Mutations in a minibinder designed against 4-carboxymuconolactone decarboxylase

The starting design was an 86-residue helical minibinder that lay across two parts of its target, 4-carboxymuconolactone decarboxylase from Actinomycetes.

Target sequence: MEDPLSPHLTSPWRTPMSSQAEGPTDGGAVPRSPREPYEEGLKVRREVLGDAHVDRALAGTTGFTADFQDLITRYAWGEIWTRPGLDRRTRSCITLTALVARGHLEELAMHVRAARRNGLTADEIKEVLLQTAVYCGVPAANSAFAVAQRVLAEDGDI

Starting binder sequence: SAALRERLDELREANRFVYLATKGGPKENRQYFENLRAVIERFGDEEGLKLVADFTASPGRDRALAKKIKATLSSLRARVERELAA

Predicted structure:
């Protein structure tokens, strides 16, 4: 038993169908199968974005989107987020900044939550967004503050 | 640990539900009220469970009850955060 509060409880916010969702499984390659980066990526994706979020994303995957979701899981999460050269806190700061600079506000909302999971405080997220006002422009930062304020208030972080 | 992070995520989702419920959130929320109860029950917070029962039984969106439930969730989150730091 590794959780002093709760040994094997599944989050009530997860859907029953999502607890069974899996990406493609095929471990045939000798040097490194495509399945190994996928499994590593899925684990990291869940740790960064949260199981409830990932369950919803996997449940929403269709035949049309399956290969793209597999690519994201293997590449972004399995190859980049797993690298030891920067910790996850630092990777979150970089990700938030890039999303502000590009105006990807839906993804920004998701990554504000991810930053909390990676250990950034609300005050540290504020500092990242203040930094973006200088290098991405005040209008972009203003939009980012509105998104972050909403998300953090919804989650009880402010 | 992974389990403590999951507890924090559950508490954040619970707060999000309470927040949105007072803002005219989704019509169907029976399961969400049960989810809220289940999260608080894990911690044995009897006062919190009573608040959730009253909130569930309300015709909806009692803001004073919601504020108290959010305070309970904040206290539980602080408890989990202390265990993570240890």
């Amino acid at each position: 038993m590794e959780d002093p509060l709760s040994p094997h409880l599944t989050s009530p916010w997860r859907t029953p169908m999502s607890s069974q969702a899996e990406g493609p499984t095929d471990g045939g390659a000798v040097p490194r199968s495509p399945r190994e980066p996928y499994e590593e990526g899925l684990k990291v994706r869940r740790e960064v974005l949260g199981d409830a979020h990932v369950d919803r994303a996997l449940a929403g995957t269709t035949g049309f989107t399956a290969d793209f979701q597999d690519l994201i899981t293997r590449y972004a999460w399995g190859e980049i987020w797993t690298r030891p050269g920067l910790d996850r806190r630092t990777r979150s700061c970089i990700t938030l900044t890039a999303l502000v600079a590009r105006g990807h506000l839906e993804e920004l909302a998701m990554h504000v939550r991810a930053a909390r999971r990676n250990g950034l405080t609300a005050d540290e997220i504020k500092e990242v967004l203040l930094q973006t006002a200088v290098y991405c422009g005040v209008p972009a930062a203003n939009s980012a503050f509105a998104v972050a304020q909403r998300v953090l208030a919804e989650d009880g972080d402010i | 640990s992974a389990a403590l992070r999951e507890r924090l995520d559950e508490l954040r989702e619970a707060n999000r539900f309470v927040y949105l419920a007072t803002k005219g959130g989704p019509k169907e929320n029976r399961q969400y009220f049960e989810n809220l109860r289940a999260v608080i029950e894990r911690f044995g917070d009897e006062e919190g469970l009573k608040l959730v029962a009253d909130f569930t039984a309300s015709p909806g969106r009692d803001r004073a009850l919601a504020k108290k439930i959010k305070a309970t969730l904040s206290s539980l989150r602080a408890r989990v955060e202390r265990e993570l730091a240890a």

Binder helices 1 and 2 met the target's N-terminal stretch, with E10, E13, A14, F17, Y32, N35 and V39 gathered around target P12 and W13. Helix 1 also reached target R113, R117 and the acidic C-terminal tail, which R77 of helix 4 touched as well. All structures and binding changes here were computed, and none was measured in the laboratory. Below, residues belong to the binder unless assigned to the target.

Step 1. E6D with N15P scored far below the starting design. E6 had hydrogen-bonded to the backbone of target S11, and N15 to that of target E154. The variant could not be placed reliably, so its contacts were unknown. Proline lacks a backbone NH and may have disrupted helix 1, although the shorter acid at position 6 could also have contributed.

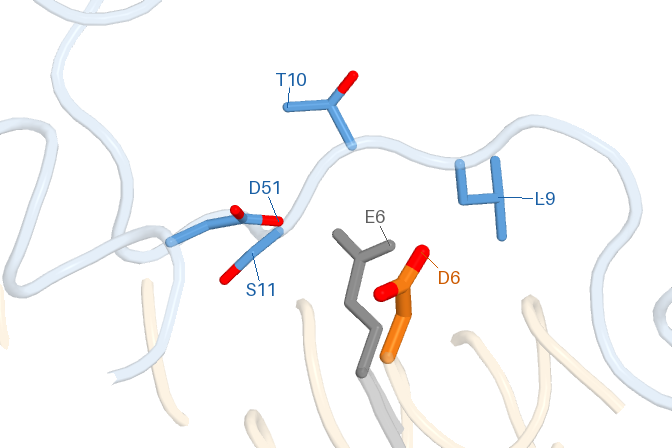
E6D laid onto the earlier pose near target L9, T10, S11 and D51, with the old side chain gray, the new one orange and target residues blue. Here and below, any dashes link polar atoms that lie close in one sampled model; the discussion ignores those that don't recur across predictions.

Step 2. The pair S1Y and Y32A was predicted to be strongly deleterious. S1 had made no consistent contact, whereas Y32 had rested against target W13. Alanine would remove that aromatic surface, but no dependable pose emerged to show which mutation mattered.

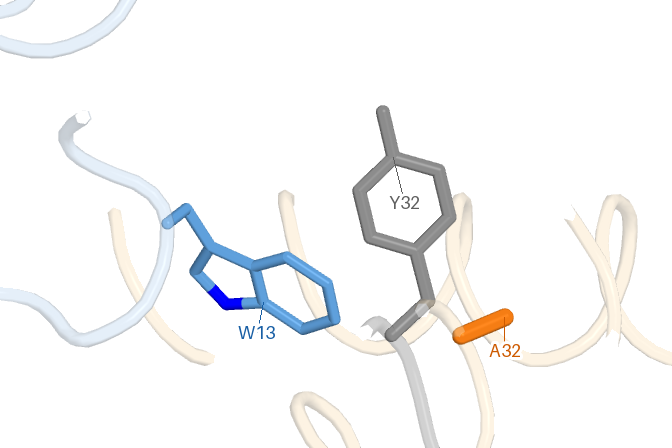
Y32A laid onto the earlier pose beside target W13.

Step 3. N15D and F17M scored above the starting design and were carried forward as the working design. The binder settled into a different position. Residue 15 left target E154, D155 and G156, and as aspartate it formed a salt bridge with target R116 and lay against target T121. M17 met target W13, as F17 had. Elsewhere, R12 moved away from the like charge of target R116 and toward target E124, while D9 lost its salt bridge to target R117. Pairing an acid with arginine plausibly helped, but the two mutations were not tested separately.

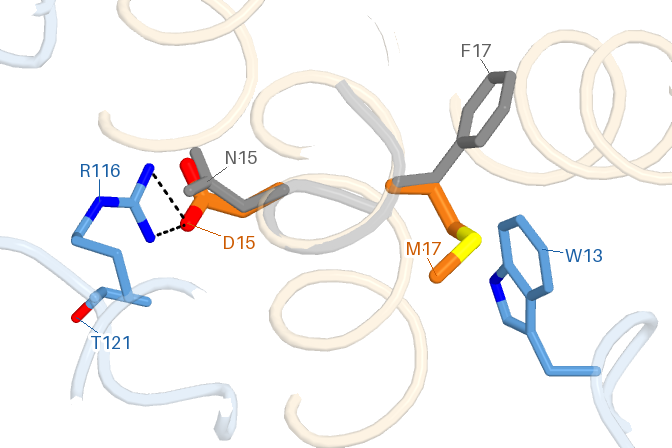
N15D and F17M with target W13, R116 and T121, the old binder laid onto the new pose.

Step 4. V39L with K67Q scored far below the working design. V39 had touched target P12 and W13, and the longer leucine held neither. K67 had lain against target G156, whereas glutamine only grazed the tail. Either a poorer fit at position 39 or the loss of positive charge beside the acidic tail could have been responsible.

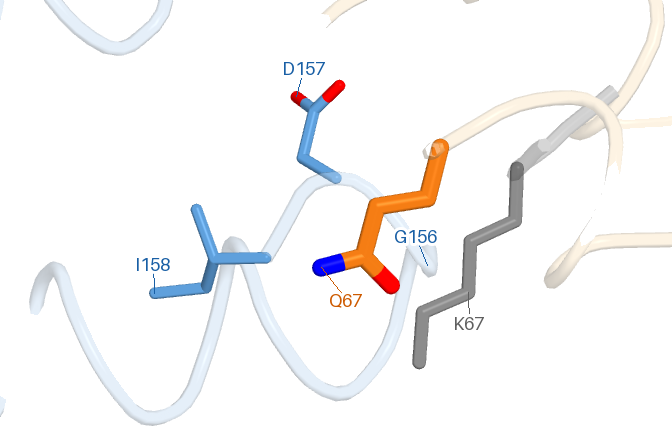
K67Q beside target G156, D157 and I158.

Step 5. A strongly deleterious effect was predicted for E6K with R77W. K6 lost the hydrogen bond that glutamate had made to the backbone of target S11. R77 had contacted target T121 and formed a salt bridge with target D123, but tryptophan merely brushed target E124, and the binder moved. An uncharged ring cannot replace that ion pair, which may explain part of the decline.

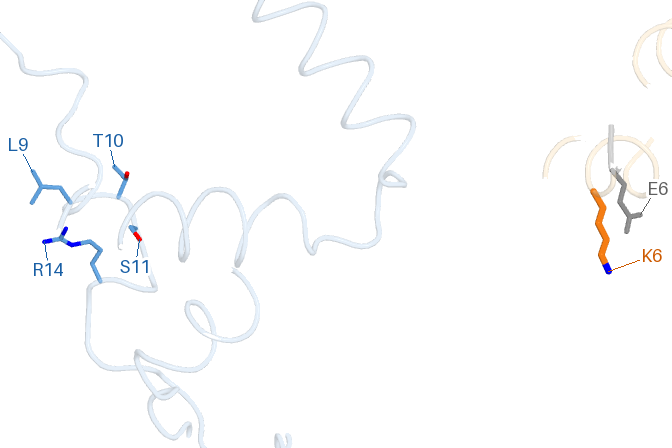
E6K near target L9, T10, S11 and R14.

Step 6. L20W and N35Y together scored far below the working design. L20 had leaned on target R117, and N35 on target P12 and W13. Large rings may have crowded these sites, though the complex was too uncertain to confirm it.

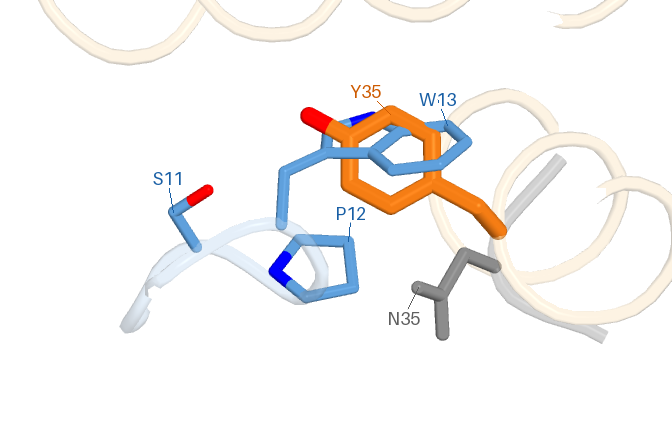
N35Y laid onto the earlier pose near target S11, P12 and W13.

Step 7. Combining E10W with A14K was predicted to be highly deleterious. E10 had hydrogen-bonded to target S11, and both E10 and A14 had touched target W13. The variant had no credible placement. Added bulk on successive helical turns may have left too little room for this stretch of the target.

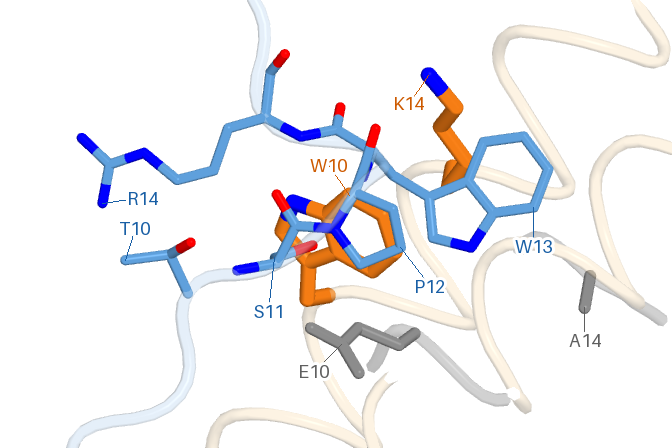
E10W and A14K laid onto the earlier pose along target residues T10 to R14.

Step 8. L20Q with N35W scored far below the working design. Its pose was unresolved, leaving the fate of the contacts with target R117, P12 and W13 unknown. Both this step and step 6 removed L20 and put an aromatic residue at position 35, so the two explanations could not be separated.

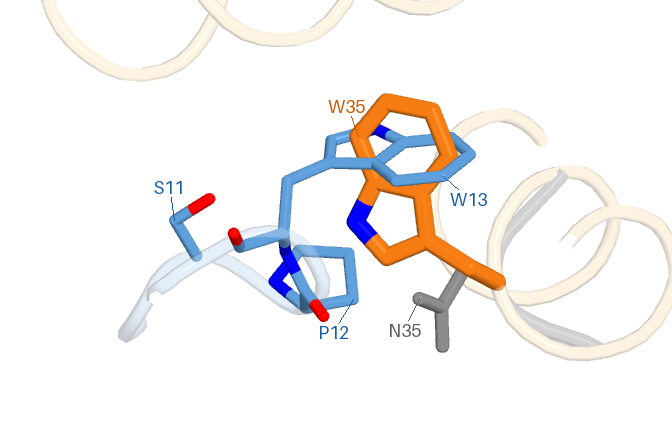
N35W laid onto the earlier pose beside target S11, P12 and W13.

Step 9. For V39I with V80E, the prediction was strongly deleterious. The binder changed position, I39 lost valine's contacts with target P12 and W13, and E80 gave up a marginal contact with target L5. As in step 4, a slightly larger residue at position 39 accompanied a steep decline, although the new charge at position 80 may also have mattered.

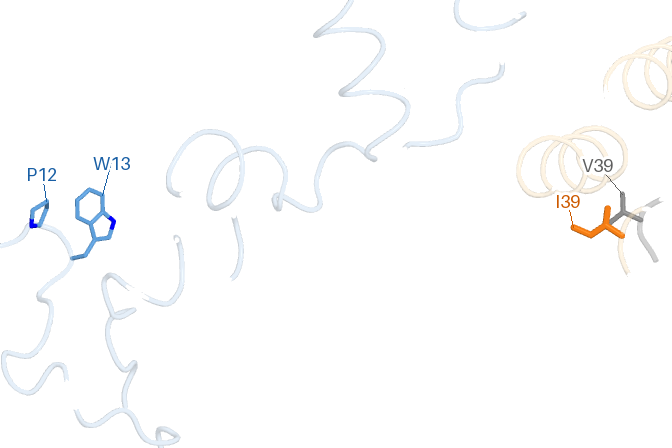
V39I near target P12 and W13.

Step 10. A38V and F43Y scored below the working design. V38 gained a contact with target P12 that alanine had lacked, and Y43 met target P4 just as phenylalanine had. Elsewhere, R63 reached target D155 and R12 lost touch with target E124. These contacts did not clearly explain the result.

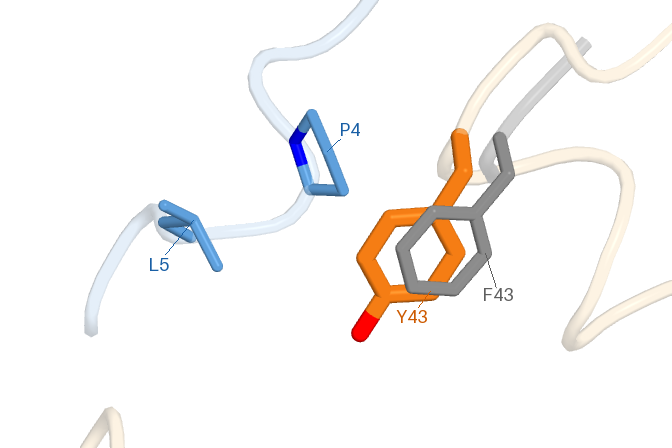
F43Y beside target P4 and L5.

Step 11. The combination of V39Y and R42H was predicted to be strongly deleterious. Y39 failed to hold target P12 and W13. H42 lost arginine's contacts with target P4 and L9, along with its hydrogen bond to the backbone of target T10. Every enlargement of V39 had now scored poorly, though always alongside another mutation.

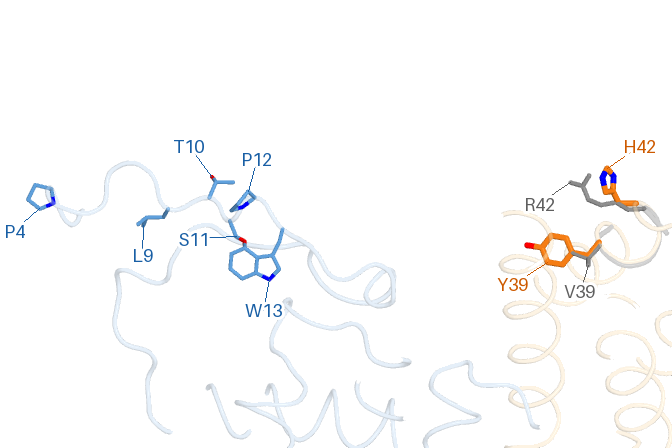
R42H and V39Y near target P4 and residues L9 to W13.

Step 12. Y32Q with R42Q was predicted to be beneficial and became the working design. Y32 had by then only skimmed target W13, while R42 had engaged target P4, L9 and T10. Neither glutamine made a lasting contact, and R7 and E10 also lost hydrogen bonds to the target's N-terminal stretch. The contacts did not account for the gain, but they suggested that this grip was dispensable and that losing R42 was not enough to explain step 11.

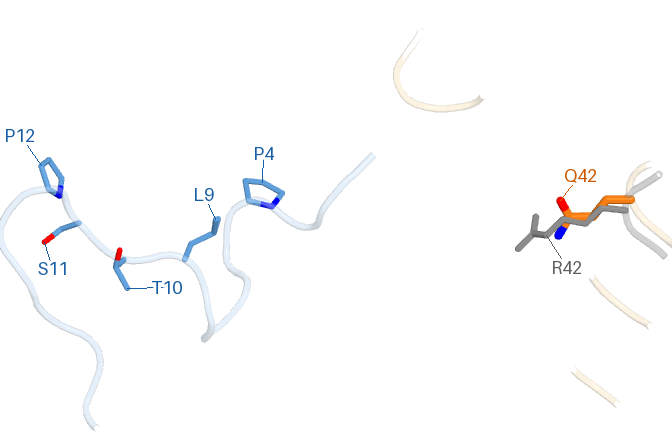
R42Q near target P4, L9, T10, S11 and P12.

Step 13. E6P and K67H scored far below the working design. Position 6 was away from the target before and after. H67 hydrogen-bonded to the backbone of target G156, which lysine had rested against, and touched target I158. These new contacts may have been outweighed by proline distorting helix 1, or by histidine being mostly uncharged beside an acidic tail.

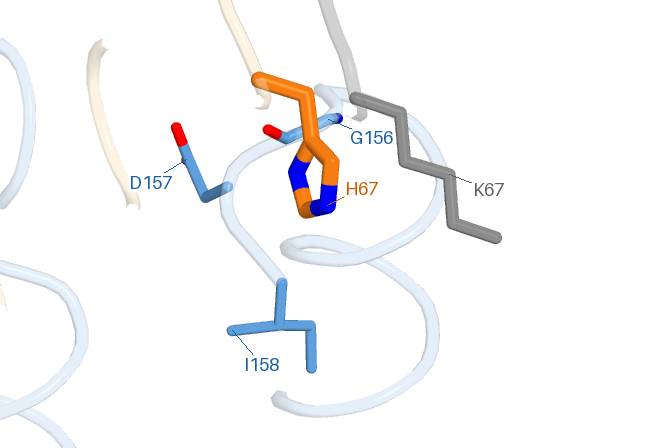
K67H beside target G156, D157 and I158.

Step 14. E6R with K23N scored above the working design and replaced it. Position 6 again made no persistent contact. K23, in a loop, had formed a salt bridge with target D155 but sat near the like charge of target R113. N23 hydrogen-bonded to the backbone of target D155 and, through its own backbone, to target R117. K67 also gained a hydrogen bond to the backbone of target I158. A neutral polar residue probably suited this patch of mixed charge, although an indirect effect of R6 was not excluded.

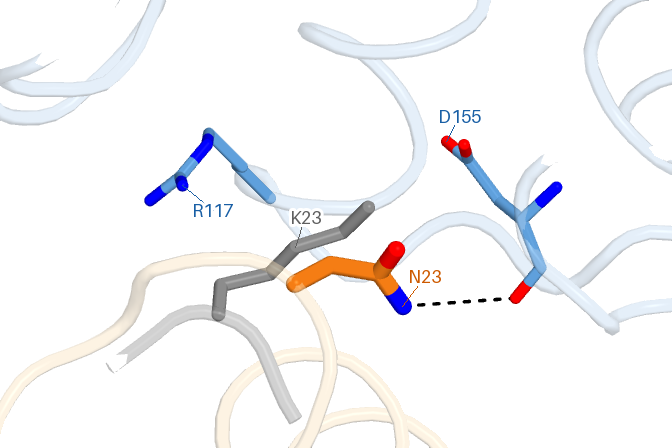
K23N with target R117 and D155.

Step 15. R16Q together with R77K was predicted to be strongly deleterious. Q16 preserved arginine's hydrogen bond to the backbone of target R117 and its contact with target G119. K77 kept the charge but lost both target T121 and the salt bridge to target D123, and K67 and K70 lost hydrogen bonds to the tail. Together with step 5, this suggested that position 77 needed arginine's reach and broad guanidinium group, though neither step isolated it.

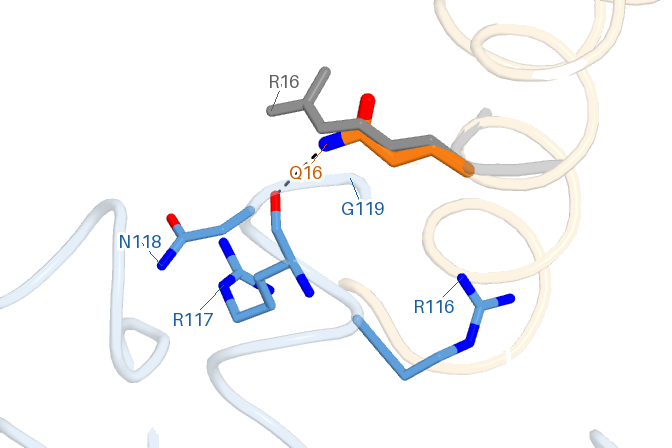
R16Q beside target R116, R117, N118 and G119.

The best design overall came from step 14. It carried E6R, N15D, F17M, K23N, Y32Q and R42Q, scored far above the start and had a confidently predicted interface.

Final binder sequence: SAALRRRLDELREADRMVYLATNGGPKENRQQFENLRAVIEQFGDEEGLKLVADFTASPGRDRALAKKIKATLSSLRARVERELAA

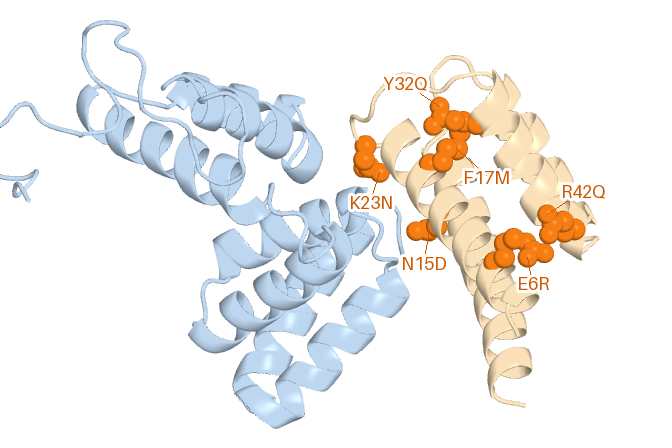
The final complex, with the target pale blue, the binder pale orange and side chains that differ from the start as orange spheres.

Overall, the predictions favored a binder that engaged target R116 to E124 and the C-terminal tail, with the N-terminal stretch absent from the final interface. On helix 1, they favored an acid at position 15 for target R116, flanked by R12 pairing with target E124 and R16 bonding to the backbone of target R117. Y19 lay against target R116, D155 and D157, L20 offered a nonpolar surface to target R117, and neutral N23 linked target R117 and D155. On helix 4, the favored arrangement presented basic R63, K67 and K70 to the acidic tail, with S74 and R77 holding target D123. Several of these positions were never varied, and all mutations came in pairs, so individual preferences remained inferences. The predictions argued against proline in helix 1, bulky residues at positions 10, 14 and 35, anything larger than valine at 39, and replacing L20, K67 or R77.